# Design review: a minibinder against a CSD domain-containing protein

The target is a CSD domain-containing protein from Alphaproteobacteria.

Target sequence: MNGDIVWFSESGAYGFIRPLDGGPDIVFCARQSVTPDLGEVRVGLAVHYTVRRDDRGPIAHRIAPGHLDDDSL

Starting binder: SNEELDKELYRSIINAMENDLESIKEAMEKRKKNGEKPRISPAALVEVFGEGFQELIDKLKSKKLKKKAEKKLKKVEKKLEKFLKKLLN

A model of the two together, with the target as the first chain:
């Protein structure tokens, strides 16, 4: 999925991603959910990610820099 | 010394918990004021908060400091959960 980081904590450990498709914002934990390539998390950073859905709702994982082109599933 | 580094890590973890709790509250209240419904899953946010800090706590070498940090984490998680329940109405 493609999205933009819209908030992160002062520690940089947590944040929210706004999906480009207009879905609900998705929480992430930077220590568990980011790839080594991401670098510094900042508001406005374009990312692509996977979503884990369970009883507690969606959580973003494998967050990497940049939006993917139109082929992403 | 290793003990001094462990105490510094412990203090950093506690401070980060308190700062992150306040930052989350601010962000959630700001989103609500902007007419955005709370679209973040409360259970997911509490889980992510807990998992993130437990990972840091696990790096502490002192078992005493680990237990102290885990007690604080549970307390902060309860505060976060109560805030989110209140926010959702």
């Amino acid at each position: 999925m493609n999205g933009d980081i819209v908030w992160f904590s002062e520690s940089g450990a947590y944040g929210f991603i706004r999906p480009l498709d207009g879905g609900p914002d998705i929480v992430f934990c930077a220590r568990q959910s980011v790839t080594p390539d991401l670098g510094e998390v900042r508001v406005g950073l374009a990312v692509h990610y996977t979503v884990r859905r369970d009883d507690r709702g969606p959580i973003a994982h494998r967050i990497a820099p940049g939006h993917l082109d139109d082929d992403s599933l | 010394s290793n003990e001094e580094l462990d105490k510094e890590l412990y203090r950093s973890i506690i401070n980060a918990m308190e700062n992150d709790l306040e930052s989350i509250k601010e962000a959630m209240e700001k989103r609500k004021k902007n007419g955005e419904k709370p679209r973040i899953s409360p259970a997911a946010l509490v889980e992510v908060f807990g998992e993130g800090f437990q990972e840091l706590i696990d790096k502490l070498k002192s078992k005493k400091l680990k237990k102290k940090a885990e007690k604080k984490l549970k307390k902060v998680e309860k505060k976060l959960e109560k805030f989110l329940k209140k926010l959702l109405n």

All structures and outcomes here come from comparing computed predictions, and none is measured.

## Around the target's S11 and W7

When L56N is introduced in the binder's helix 2, the predicted complex is much tighter. The leucine only packs against target R31, whereas the asparagine hydrogen bonds to that arginine and to the backbone of target S11. A small amide probably suits this polar spot better than a hydrocarbon. Helix 1 adjusts too: binder D20 trades its hydrogen bond to target S11 for one to Y14, and binder S23 gains one to target W7. The mutant becomes the working design.

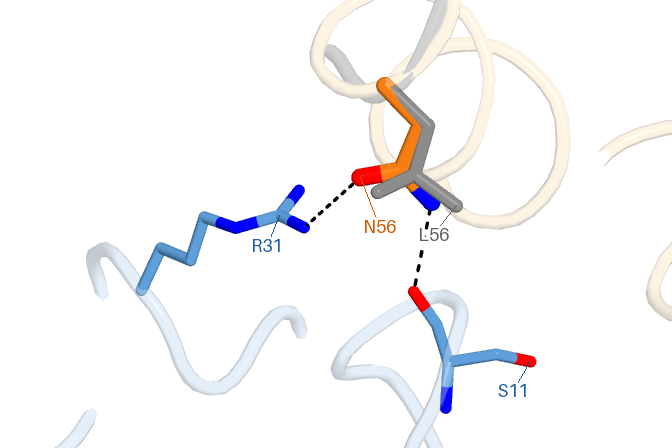
L56N beside target S11 and R31, with the old binder laid onto the new pose, the old side chain in gray, the new one in orange and target residues in blue. The close-ups each come from a single predicted structure, whose polar contacts are dashed; the description keeps to bonds found in a majority of the models.

D20H, in helix 1, is a large predicted loss for binding. The aspartate lies against target W7 and hydrogen bonds to the target's S9 and Y14, while the histidine variant cannot be placed reliably on the target. A bulkier ring likely fails to reproduce the way the carboxylate meets those hydroxyls. D20 stays.

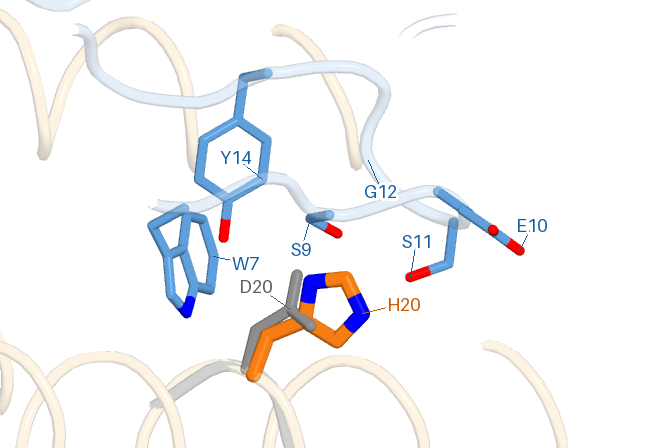
D20H laid onto the earlier pose, with target W7, S9, E10, S11, G12 and Y14.

With I24L in place in helix 1, the binder is expected to bind much worse. The isoleucine rests on target W7, and the leucine reaches Y14 and F16 as well. However, binder S23 loses its hold on W7, and binder D20 shifts its hydrogen bond from target Y14 to S11. The extra reach seems to come at the cost of the neighbors' polar contacts, and I24 is retained.

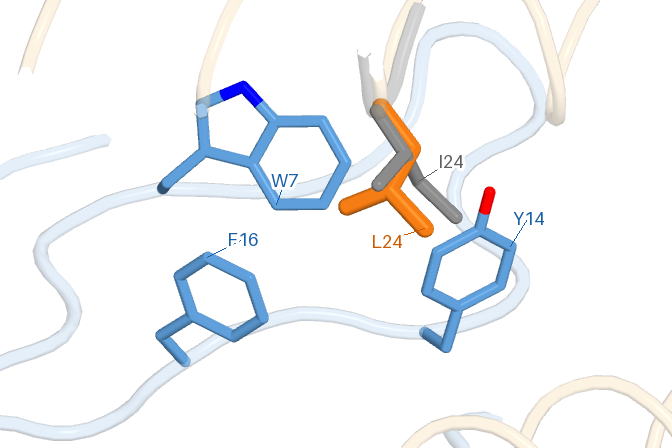
I24L with target W7, Y14 and F16, the old binder laid onto the new pose.

## Helix 1, the connecting loop and the Y14 face

The model says that R31L in helix 1 and R39K in the following loop together weaken the interface sharply. Binder R31 forms a salt bridge with target D25, though it sits near the like charge of target R18; leucine makes no lasting contact. Binder R39 hydrogen bonds to the backbone of target G22 and pairs backbone to backbone with D25, whereas lysine keeps only the packing on target P24. Either loss could be responsible, and both arginines stay.

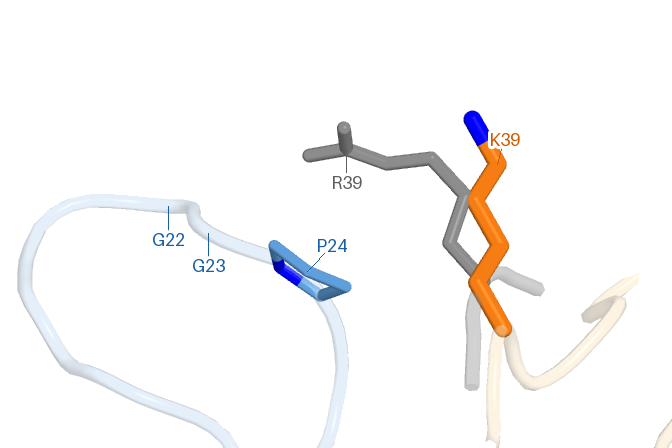
R39K with target G22, G23 and P24.

The next step models A16L with M28Y, both in helix 1, and the pair appears to impair binding severely. In the working design, A16 grazes target S11 and M28 lies against target F16. The variant has no dependable pose. Both side chains grow, so crowding is plausible, but neither can be singled out, and both are dropped.

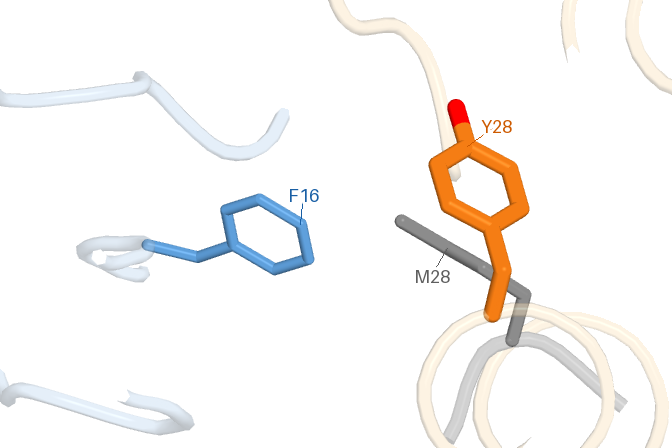
M28Y with target F16.

When R31H in helix 1 and F53E in helix 2 are introduced, the computed complex is much weaker. The histidine gives up the salt bridge to target D25 and only brushes R18. Binder F53 covers the target's S11, G12 and Y14, while glutamate hardly reaches Y14, and binder D20 loses its hydrogen bonds to target S9 and Y14. Removing a charge pair and replacing an aromatic cover with an acid could each be costly. The pair is set aside.

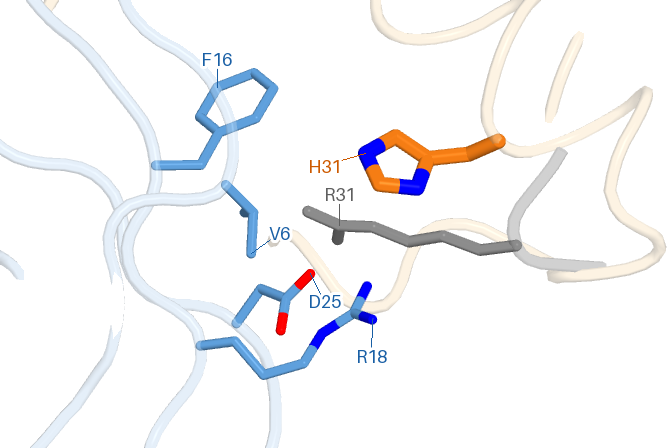
R31H with target V6, F16, R18 and D25.

D20E is a heavy loss for predicted binding. The charge is preserved, yet no convincing pose emerges to replace the one in which aspartate bonds to target S9 and Y14. Taken with D20H, this suggests that the site needs a short side chain and that charge alone is insufficient. The aspartate remains.

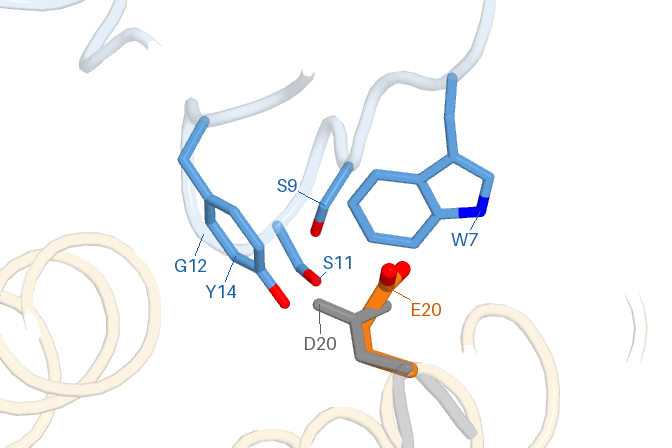
D20E laid onto the earlier pose, with target W7, S9, S11, G12 and Y14.

With S23Y in helix 1 and F49I in helix 2, the modeled binder plausibly binds worse. Tyrosine still packs on target W7 but lacks the serine's hydrogen bond, and isoleucine, like phenylalanine, meets target Y14. Binder A44 and V48 pick up packing, but binder E36 loses its salt bridge to target R18 and binder L45 leaves Y14. The lost polar contacts may outweigh the gains, though the two mutations cannot be separated. Neither is kept.

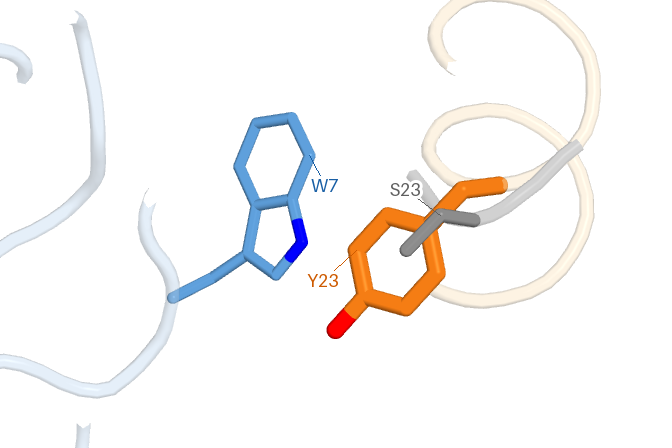
S23Y with target W7.

## The target's R31 and its aromatic patch

The model says that E55H, in helix 2, strengthens the interface. The glutamate both packs against target R31 and forms a salt bridge with it, while the histidine keeps just the packing. An imidazole can lie flat against an arginine, but the contacts do not explain why giving up the salt bridge helps. H55 joins the working design.

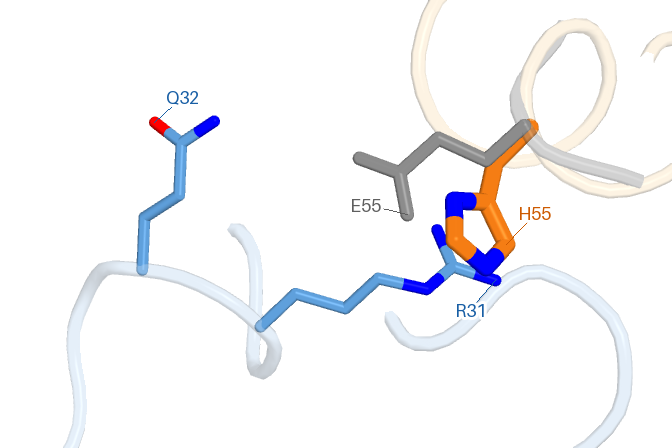
E55H with target R31 and Q32.

Modeled together, I24Y and F49L appear to impair binding greatly. The original residues sit on target W7 and Y14 respectively, and the double mutant finds no trustworthy placement. Tyrosine may be too large for position 24, although this step cannot clear the leucine of blame. Both are discarded.

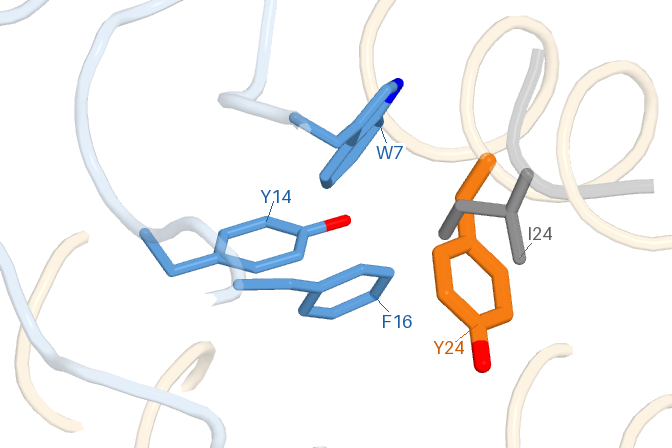
I24Y with target W7, Y14 and F16.

When V48Y is introduced in helix 2, the complex is predicted to be far weaker. The valine nestles against target Y14 and V27, and with tyrosine the binder no longer docks with any certainty. The helix probably runs too close to the target's sheet to admit a ring here, so V48 stays.

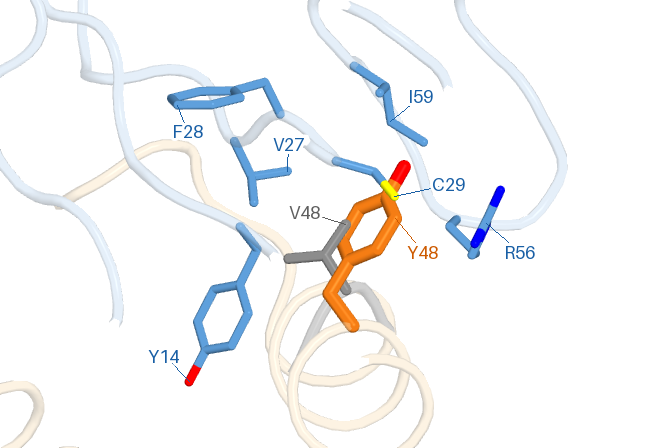
V48Y with target Y14, V27, F28, C29, R56 and I59.

I24F is a large computed loss for binding. Isoleucine's contact with target W7 gives way to an unresolved binding mode, showing that an aromatic residue at 24 is enough to upset the model. Since leucine also fares badly, the site seems to select for isoleucine's branched shape as well as its size. I24 is kept.

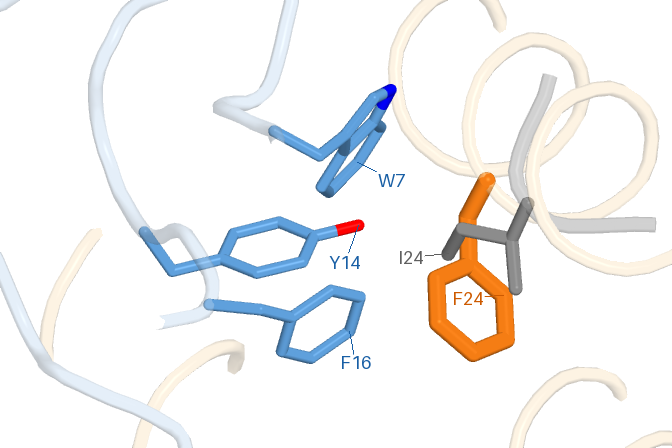
I24F with target W7, Y14 and F16.

With F49M in place, the binder plausibly binds better in the prediction. Methionine packs on target Y14 just as phenylalanine does, and the visible gains lie nearby: binder D20 now packs on Y14, L45 on target F16 and V48 on target F28. A flexible, unbranched chain may let these neighbors settle closer. The earlier isoleucine and leucine came with other mutations, so they offer no clean comparison. M49 is carried forward.

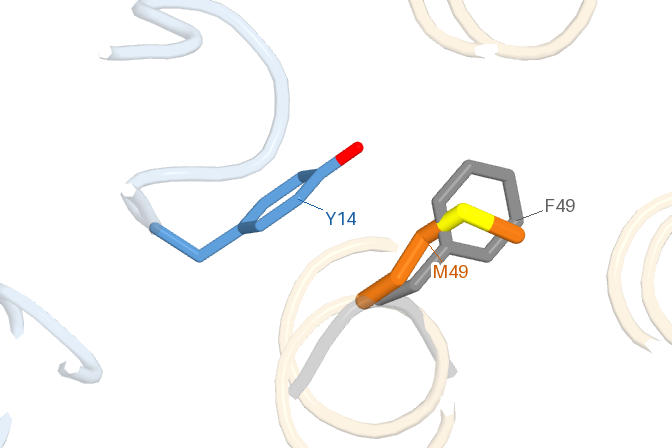
F49M with target Y14.

The model says that I24L combined with the loop mutation I40V weakens the interface greatly. Leucine again reaches beyond target W7 to F16. Binder I40 packs on the target's F16, D25 and V27, whereas the shorter valine only skims the latter two, and the newly gained contacts of binder L45 and V48 disappear. I24L is already unfavorable alone, so the valine's share is unclear. Both isoleucines remain.

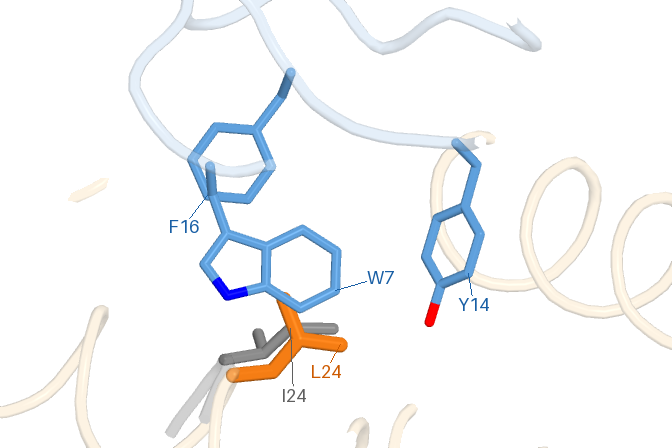
I24L with target W7, Y14 and F16.

## Along both helices

M17I, in helix 1, appears to leave modeled binding essentially unaffected. Neither side chain makes a persistent contact with the target, which likely explains the indifference. The working design keeps M17.

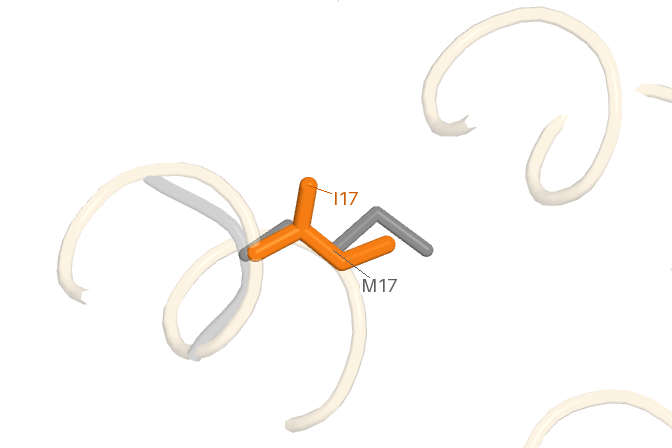
M17I, with no target residue near enough to be drawn.

When A27H in helix 1 and E51I in helix 2 are introduced, the predicted complex is tighter. The alanine scarcely meets target W7, while histidine packs against V6, W7 and F16. Position 51 stays peripheral: glutamate brushes target R31, and isoleucine brushes target C29, R31 and Q32. A ring filling space beside the target's aromatics is the more visible change, but no variant isolates it. Both mutations enter the working design.

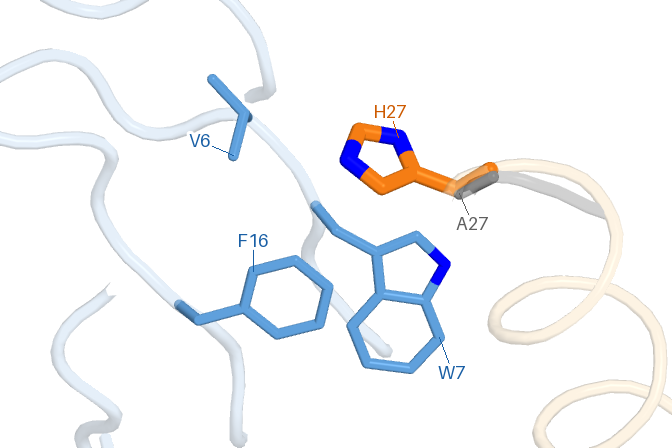
A27H with target V6, W7 and F16.

L45M, in helix 2, is roughly binding-neutral in the model. Both residues pack on target Y14, F16 and V27, suggesting that this hydrophobic site accepts either similarly sized chain. L45 is retained.

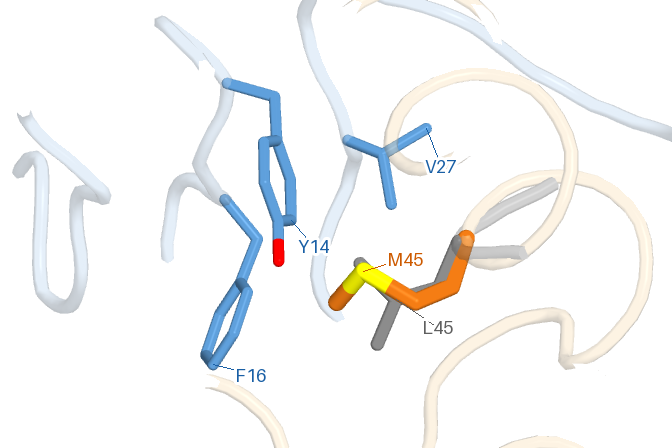
L45M with target Y14, F16 and V27.

With A16S in place, the binder is expected to bind about the same. Serine, like alanine, only grazes target S11, and its hydroxyl finds no hydrogen bond across the interface. A16 stays.

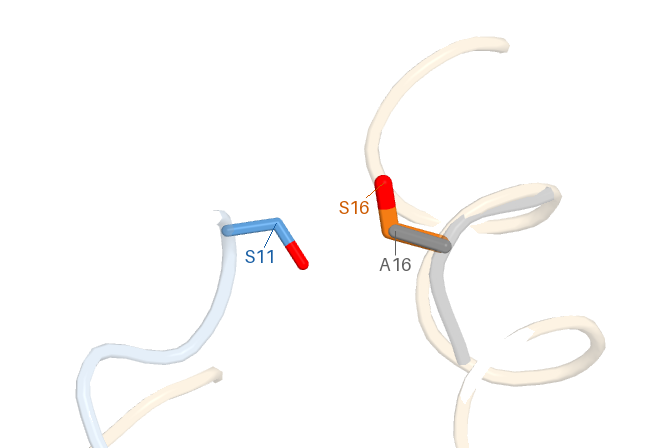
A16S with target S11.

The model says that F53M leaves the interface about as strong as before. Phenylalanine packs on target G12 and Y14, while methionine makes only glancing contact with those residues and with S9 and S11. Binder N56 also loses its hydrogen bond to target R31. The contacts do not explain why these losses cost so little, and F53 is kept.

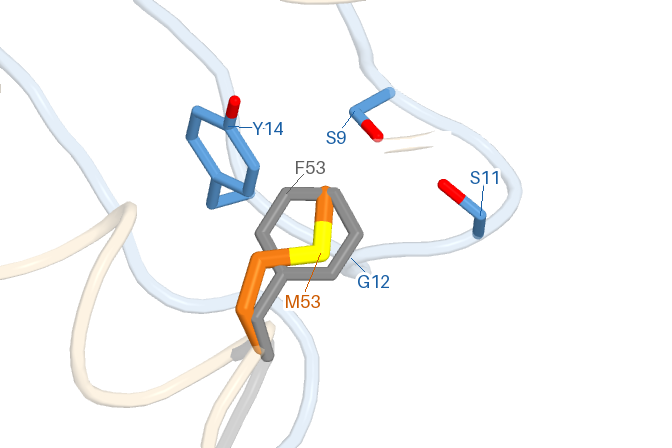
F53M with target S9, S11, G12 and Y14.

## What the target wants from a binder

The best design carries A27H, F49M, E51I, E55H and L56N. It has a confidently modeled interface and is predicted to bind far better than the starting binder.

Final binder: SNEELDKELYRSIINAMENDLESIKEHMEKRKKNGEKPRISPAALVEVMGIGFQHNIDKLKSKKLKKKAEKKLKKVEKKLEKFLKKLLN

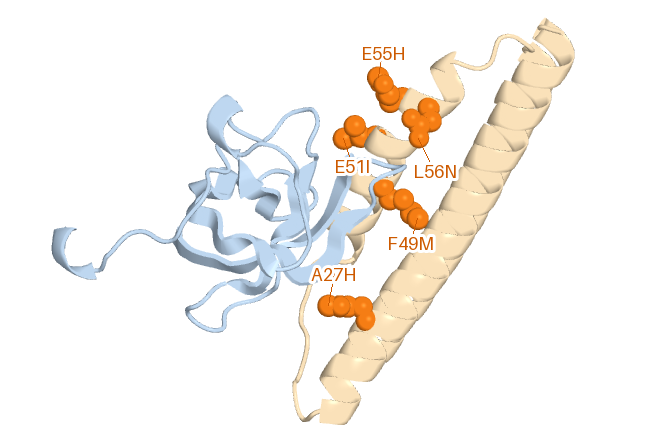
The final complex, with the target in pale blue, the binder in pale orange and side chains that differ from the start as orange spheres.

The predictions favor closely fitted, mostly aliphatic side chains over the target's W7, Y14, F16 and V27. On the binder, that means isoleucine at 24, valine at 48, methionine at 49 and leucine or methionine at 45, supported by the original M28 and I40. Position 53 accepts phenylalanine or methionine. There is room for histidine at 27, which is favored in combination with isoleucine at 51.

Around this patch, the predictions favor short polar residues with precise reach: aspartate at 20 for target S9 and Y14, and asparagine at 56 for the target's S11 backbone and R31. Histidine is preferred to glutamate at 55. The model also keeps binder S23 bonded to target W7, binder R31 and E36 paired with target D25 and R18, and binder R39, S41 and A44 bonded to the target's backbone. These contacts look worth preserving, although none is tested alone.

The changes to avoid, on these predictions, are aromatic rings at 24 and 48, leucine at 24, and histidine or glutamate at 20. Even a conservative substitution can be costly at 20 or 24, whereas serine at 16 and isoleucine at 17 make little predicted difference.